The binder covers a patch of strands and neighbouring helices on a GIY-YIG domain-containing protein from Photobacterium. It is a nanobody, and its three variable loops, CDR1, CDR2 and CDR3, make most of the contacts. Structures and outcomes alike come from computation, with nothing measured by experiment.

Target sequence: MSEQQSDLESSESSLNTEKLWYVYLIRTRSNSLYCGVTVDVERRFKQHQTGKQGAKSLKGKGPLTLAWSECIGNKRQAMQIEYRIKRLVKAKKEALIQGKWQVTSLLDSI

Starting nanobody, the initial lead: QVQLVESGGGSVQPGESLRLSCQASGRSVRNYIVAWYRQAPGKQRELVARINLLGAAEYGDSAWGRFTISRDNTRNTVYLQMTSLNVEDTAVYYCNGLRQRYTVTSEIEDYWGRGTQVTVSS

Predicted starting complex, target first:
């Protein structure tokens, strides 16, 4: 008999409130773009702004601004989008921010 | 804006199957996280199935193993294939389309259809 945890602790798919993951772009003072994923964009952005719990690559590069984010789905899907965005040239990332293309176009099959 | 129209509901006997359709207009369903919810009389609305932007499906406990969500971008439609239906599946089934993004301002799009009745009785 498997160890039974509290129903609230173990009811990941049945809770109706599965966490959704976002992909985001942060603009630095030097106008570079940083891409990340999170369940809470506002909280993660504040962590980057304060520097201590943020990404090392963003330390000392403030002021930071949130340039773009979108809700994707589960963590694995958000990480797949993040990986593809990170590989884009800056002009393509800027076009995404400006709404000239949709993040879902990265789903085109090969 | 987006309009979501559910269809395919009806009355069936236990053990039978139904396919629900959620057809969107005004926007491509490709850009939305689309979900099916249901609400039985006297109960809270519950998540049945969700299909995310990359096409990954997630299921509530009541649907697991019996229902399949899918998306057809050419017909702009999301389906819920329900099999092995039982009396507890009797409910109004609602389609939901969700998109949350930020560019200049925070933008939340949260659309609901009017629902389609599914009745399972012997």
């Amino acid at each position: 008999m498997s160890e039974q945890q509290s129903d609230l602790e173990s009811s990941e798919s049945s809770l109706n409130t599965e966490k959704l993951w976002y992909v985001y772009l942060i603009r630095t003072r030097s106008n570079s773009l940083y891409c990340g994923v999170t369940v809470d964009v506002e909280r993660r952005f504040k962590q980057h702004q304060t520097g201590k719990q943020g990404a090392k690559s963003l330390k000392g590069k403030g002021p930071l601004t949130l340039a773009w984010s979108e809700c994707i789905g589960n963590k694995r899907q958000a990480m797949q989008i993040e990986y593809r965005i990170k590989r884009l040239v800056k002009a393509k990332k800027e076009a995404l921010i400006q709404g000239k293309w949709q993040v879902t176009s990265l789903l085109d099959s090969i | 804006q987006v309009q979501l129209v559910e269809s395919g509901g009806g009355s069936v006997q236990p053990g039978e199957s139904l396919r629900l359709s959620c057809q969107a207009s005004g926007r491509s369903v490709r850009n939305y996280i689309v979900a099916w919810y249901r609400q039985a009389p006297g109960k809270q609305r519950e998540l049945v199935a969700r299909i995310n932007l990359l096409g990954a499906a997630e299921y509530g406990d009541s649907a697991w193993g019996r229902f399949t969500i899918s998306r057809d971008n050419t017909r702009n439609t999301v389906y819920l294939q329900m099999t092995s239906l039982n009396v507890e599946d009797t409910a109004v089934y609602y389609c939901n389309g969700l998109r949350q993004r930020y560019t200049v301002t925070s933008e939340i799009e949260d659309y609901w259809g009017r629902g389609t009745q599914v009745t399972v009785s012997s």

Numbering is sequential along each chain and follows no antibody scheme. Changes are always in the binder, and each trial is compared with the current lead.

Trial 1 makes Y59F in CDR2, where the tyrosine has no lasting contact with the target. Our model suggests that the change leaves recognition about the same, so it is not kept. F59 only grazes target L15, and binder L53 loses its backbone hydrogen bond to target I72. The tyrosine hydroxyl appears dispensable.

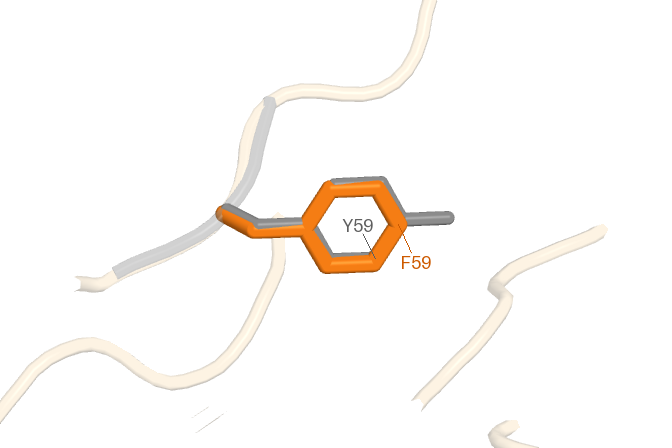
Y59F, with the old binder laid onto the new pose, the old side chain gray and the new one orange; target residues, blue in close-ups, are too distant to be drawn. Dashes in these pictures mark polar contacts in a single prediction; only those that persist from model to model count as bonds in the text.

Trial 2 makes N52G in CDR2, removing an asparagine that rests against target G73 and hydrogen-bonds to Q77. Predicted affinity improves, and this becomes the current lead. The glycine itself makes little contact, but the backbones of binder L53 and L54 now hydrogen-bond to target Q77, and binder I33 reaches target I72. Losing the side chain probably lets the loop settle closer.

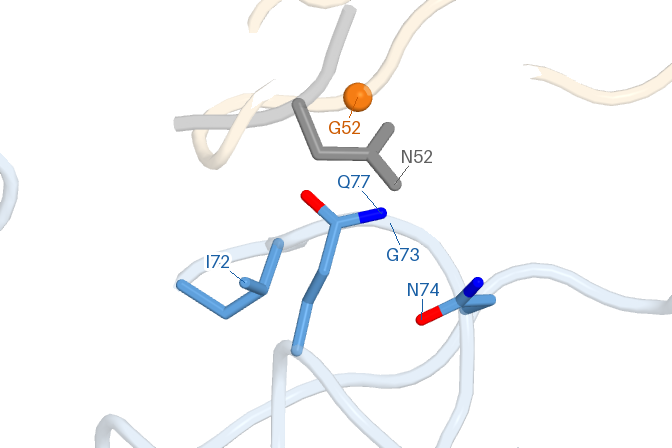
N52G with target I72, G73, N74 and Q77.

Trial 3 makes L54V in CDR2. The leucine lies against target Q77, Q80, I81 and L107. Against the current lead, the variant is predicted to be equivalent, and leucine stays. Valine gives up Q80, and both new backbone bonds to Q77 disappear, but it still covers Q77, I81 and L107. That largely hydrophobic contact may be enough.

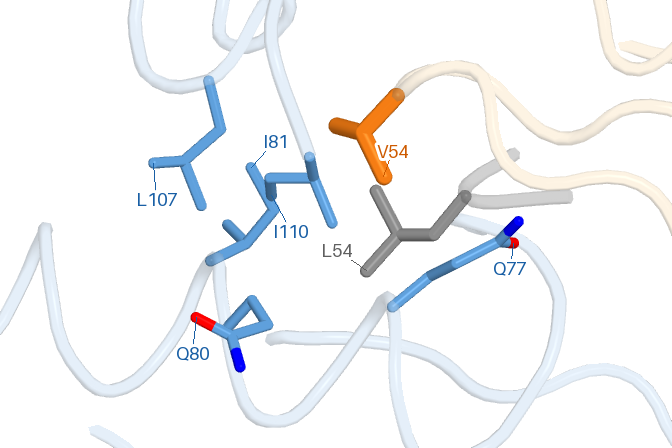
L54V with target Q77, Q80, I81, L107 and I110.

Trial 4 combines L54I/Y59T, replacing the same leucine and a tyrosine that now skims target N16. Our model suggests little effect on recognition, and neither change is kept. The binder repositions and again loses both backbone bonds to Q77. I54 reaches the same residues as leucine, while T59 makes no stable contact, consistent with some freedom at both positions.

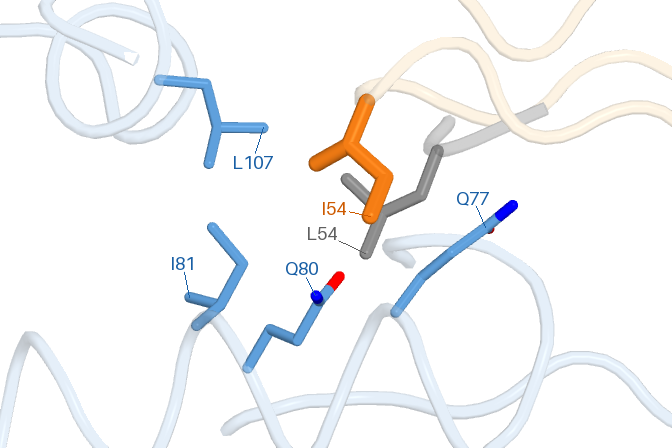
L54I with target Q77, Q80, I81 and L107.

Trial 5 combines L53F/Y102H. L53, in CDR2, contacts target I72 and T104, with backbone bonds to I72 and Q77. Y102, in CDR3, covers target L66 and A67 and pairs its backbone with S69. Predicted affinity is severely compromised, and the pair is dropped. F53 reaches E70 but loses both backbone bonds, and binder L54 leaves target I81. H102 keeps S69 and adds a hydrogen bond to the L66 backbone, but gives up A67. The bulky phenylalanine may displace CDR2, although either change could be responsible.

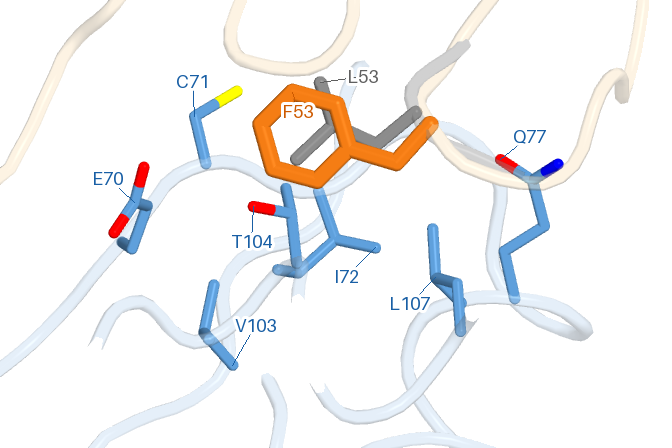
L53F with target E70, C71, I72, Q77, V103, T104 and L107.

Trial 6 combines R101H/T103I in CDR3. R101 lies against target E70, while T103 brushes A67, W68 and I97. The variant is predicted to be far worse than the current lead and is set aside. Both new residues keep those neighbours, but the binder moves and L53 loses its bond to target Q77. Removing a positive charge beside acidic E70 is a plausible cause, though the two changes are not separated here.

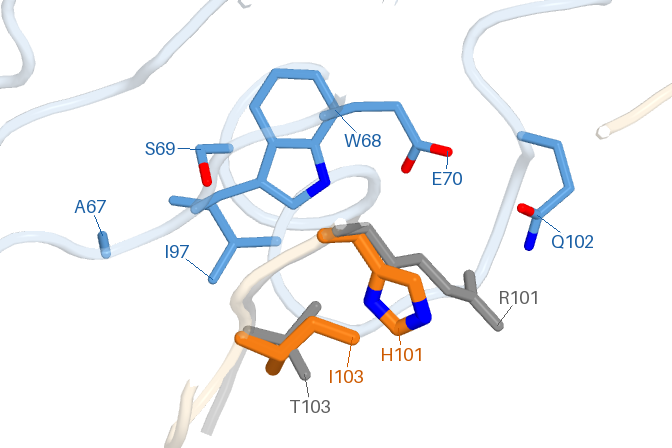
R101H/T103I with target A67, W68, S69, E70, I97 and Q102.

Trial 7 makes R101N alone, replacing that arginine beside target E70. Our model suggests that this greatly hinders recognition, so arginine stays. The variant cannot be placed reliably on the target, leaving its contacts unknown. Asparagine is short and neutral, so the arginine's reach, charge or both probably matter.

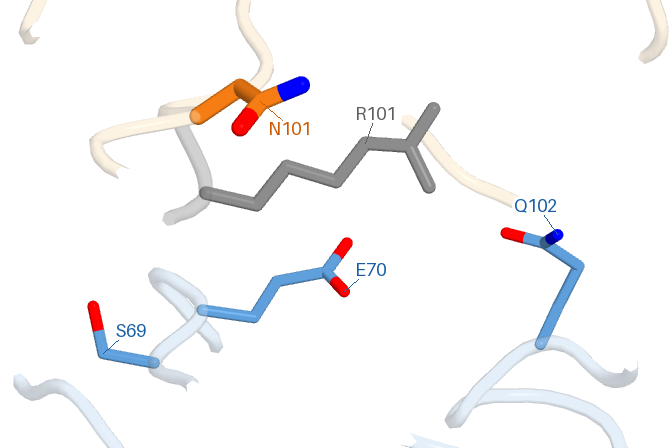
R101N, with the variant laid onto the earlier design's pose, beside target S69, E70 and Q102.

Trial 8 makes R50K in CDR2, where the arginine leans on target L20. Predicted affinity drops sharply, and the change is discarded. Lysine keeps the charge and the L20 contact, while binder Q100 no longer lies against target Y22. These contacts do not explain so large a loss.

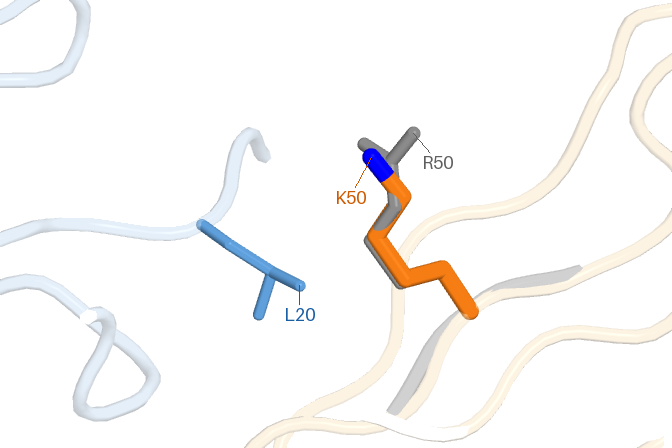
R50K, with the old binder laid onto the new pose, beside target L20.

Trial 9 makes G55S in CDR2, where the glycine lightly touches target Q77. The prediction puts it level with the current lead, and glycine stays. Serine finds no consistent partner, though binder R50 gains a hydrogen bond to the backbone of target E18. There seems to be room for a small side chain.

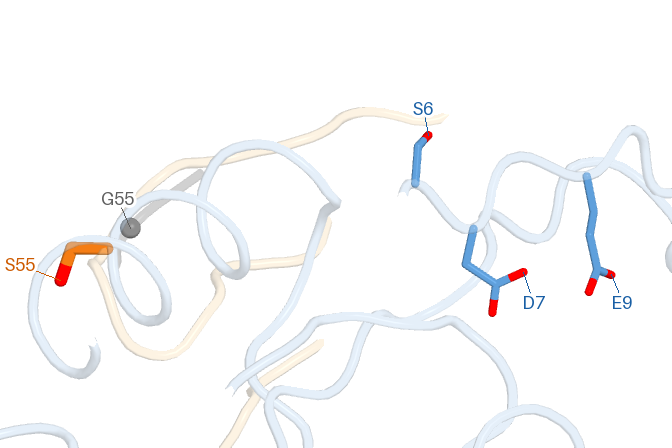
G55S with target S6, D7 and E9.

Trial 10 combines G55I/R101I, replacing the glycine near target Q77 and the arginine against E70. Our model suggests much poorer recognition, and both changes are dropped. I101 still meets E70, but I55 makes no lasting contact. The binder shifts, and L53, L54 and A56 lose their links to target Q77. The result fits a need for arginine at 101, but a branched residue at 55 could also distort CDR2.

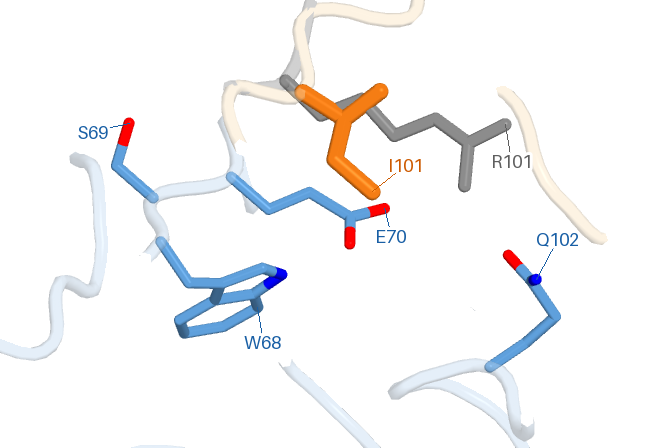
R101I with target W68, S69, E70 and Q102.

Trial 11 combines A56Q/T103S. A56, in CDR2, rests on target Q77, and T103 sits loosely by A67, W68 and I97. Predicted affinity improves, and the pair enters the current lead. Q56 lies along target R76 and Q77, bonds to Q77 through its backbone and hydrogen-bonds to Q80. S103 keeps the same faint contacts. A long polar side chain plausibly suits this polar helix face, although this trial alone cannot assign the credit.

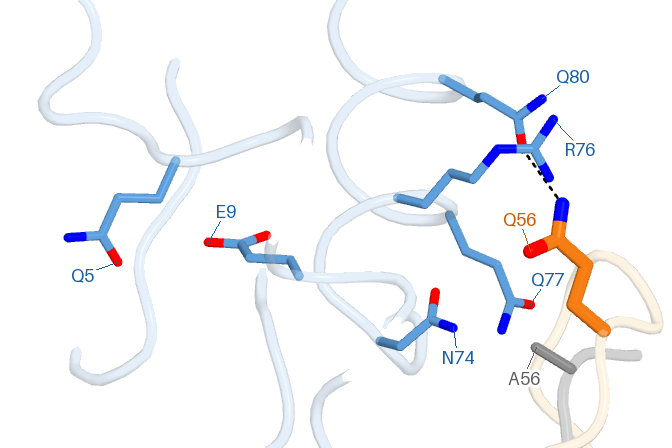
A56Q with target Q5, E9, N74, R76, Q77 and Q80.

Trial 12 makes S103T, reverting the serine near target A67, W68 and I97. It is predicted to match the current lead, so serine remains. Threonine adds only a glancing contact with L66. With Q56 present either residue serves, which points to A56Q as the source of the previous gain.

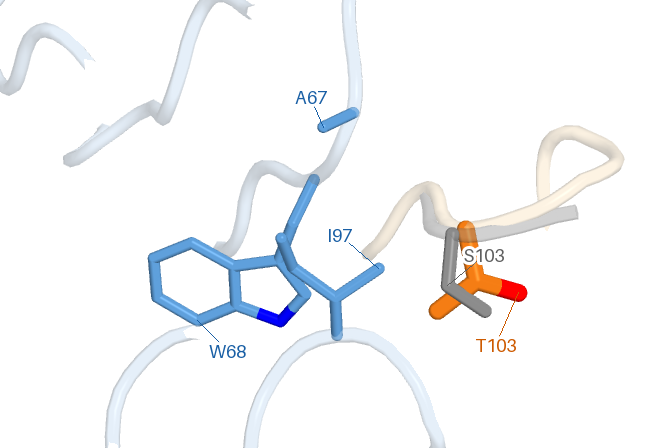
S103T with target A67, W68 and I97.

Trial 13 combines R30G/S103D. R30, in CDR1, forms a salt bridge with target D108, while S103 skims A67, W68 and I97. Our model suggests that recognition suffers greatly, and neither change is kept. The salt bridge disappears and G30 only grazes target T104. Binder N31 loses its hydrogen bond to T104, and L53 and L54 lose theirs to Q77. D103 keeps its light contacts. CDR1 may have lost an anchor, but a negative charge beside mostly nonpolar residues could also be costly.

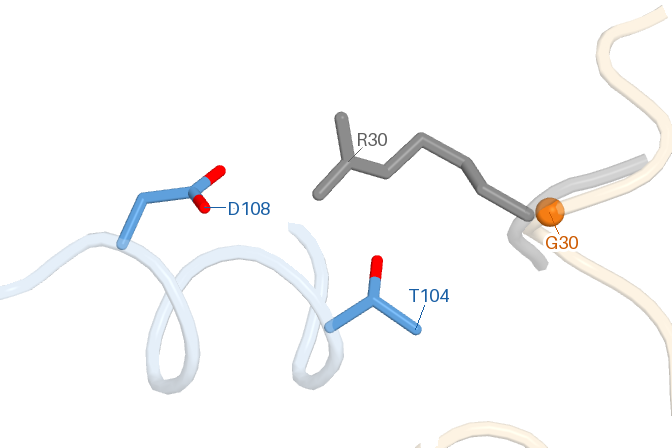
R30G with target T104 and D108.

Trial 14 makes L53I alone, replacing the leucine against target I72 and T104. Predicted affinity is compromised, and leucine stays. Isoleucine keeps both contacts and the backbone bond to I72, and binder R101 even gains a salt bridge with target E70. Its backbone bond to Q77 is lost, but trials 3 and 4 tolerated that. The contacts leave the cause unclear; branching next to the backbone may simply fit less well.

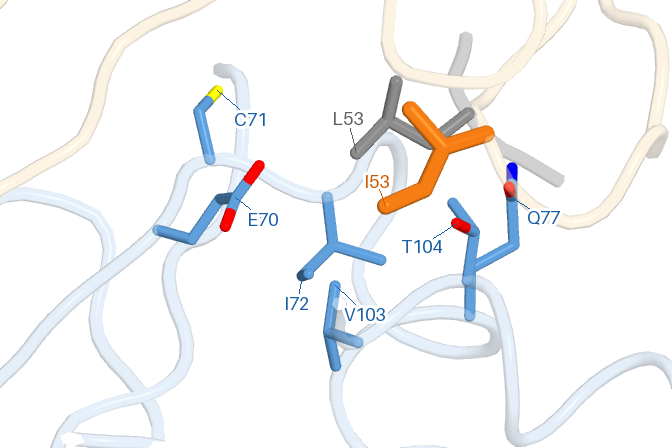
L53I with target E70, C71, I72, Q77, V103 and T104.

Trial 15 makes G52Q, replacing the glycine that lightly touches target I72, G73 and Q77. It is predicted to be far worse than the current lead and is not kept. Glutamine presses against G73 and Q77, while binder L53, L54 and Q56 all lose their backbone bonds to Q77. Like the original asparagine, it probably holds the loop away from the helix.

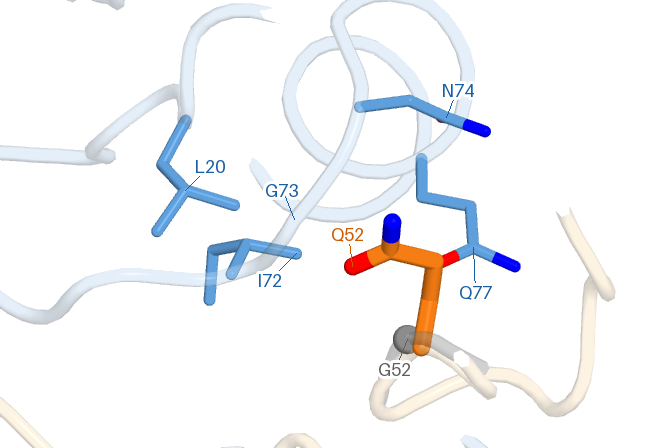
G52Q with target L20, I72, G73, N74 and Q77.

Trial 16 makes Q100V in CDR3. The glutamine contacts and hydrogen-bonds to target Y22, and pairs its backbone with C71. Our model suggests that the change enhances recognition, and it joins the current lead. Valine loses the bond to Y22 but keeps the contact and the backbone pairing. Being hydrophobic and strand-favoring, it may suit both the aromatic ring and the extended backbone.

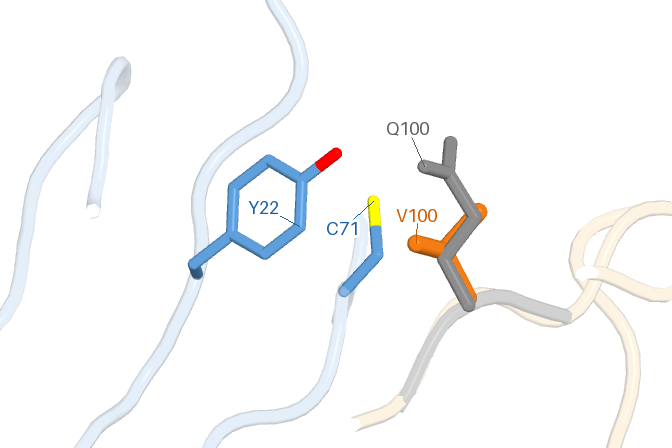
Q100V with target Y22 and C71.

The best design overall carries N52G/A56Q/Q100V/T103S. It is predicted to bind far better than the starting nanobody, and its interface is modelled with confidence. In this structure, binder Q56 hydrogen-bonds to target N74 in place of Q80, so its exact partner is uncertain.

Final sequence: QVQLVESGGGSVQPGESLRLSCQASGRSVRNYIVAWYRQAPGKQRELVARIGLLGQAEYGDSAWGRFTISRDNTRNTVYLQMTSLNVEDTAVYYCNGLRVRYSVTSEIEDYWGRGTQVTVSS

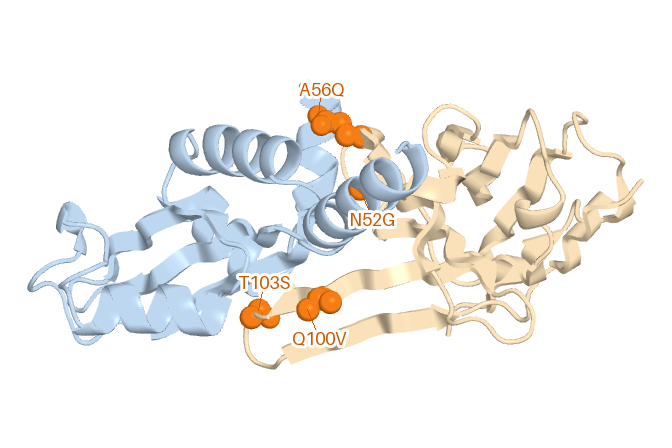
The whole final complex, with the target pale blue, the binder pale orange and side chains that differ from the start as orange spheres.

The predictions favor a binder that pairs its backbone with the target's S69–I72 strand and brings CDR2 close to Q77. In CDR2, that means glycine at 52, leucine at 53, an aliphatic residue at 54 against target I81 and L107, and glutamine at 56 along the polar helix face. In CDR3, they favor valine at 100 against target Y22 and arginine at 101 beside E70. Binder R50 is best retained, as are R30 and Y102, though those two were changed only in pairs. Binder R99, bridging to target E70, and N31, bonding to T104, also contribute contacts but were never varied. Position 59 is permissive, 55 accepts glycine or serine, and 103 accepts serine or threonine. The predictions argue against a sizeable side chain at 52, isoleucine or possibly an aromatic ring at 53, lysine at 50, and a neutral residue at 101.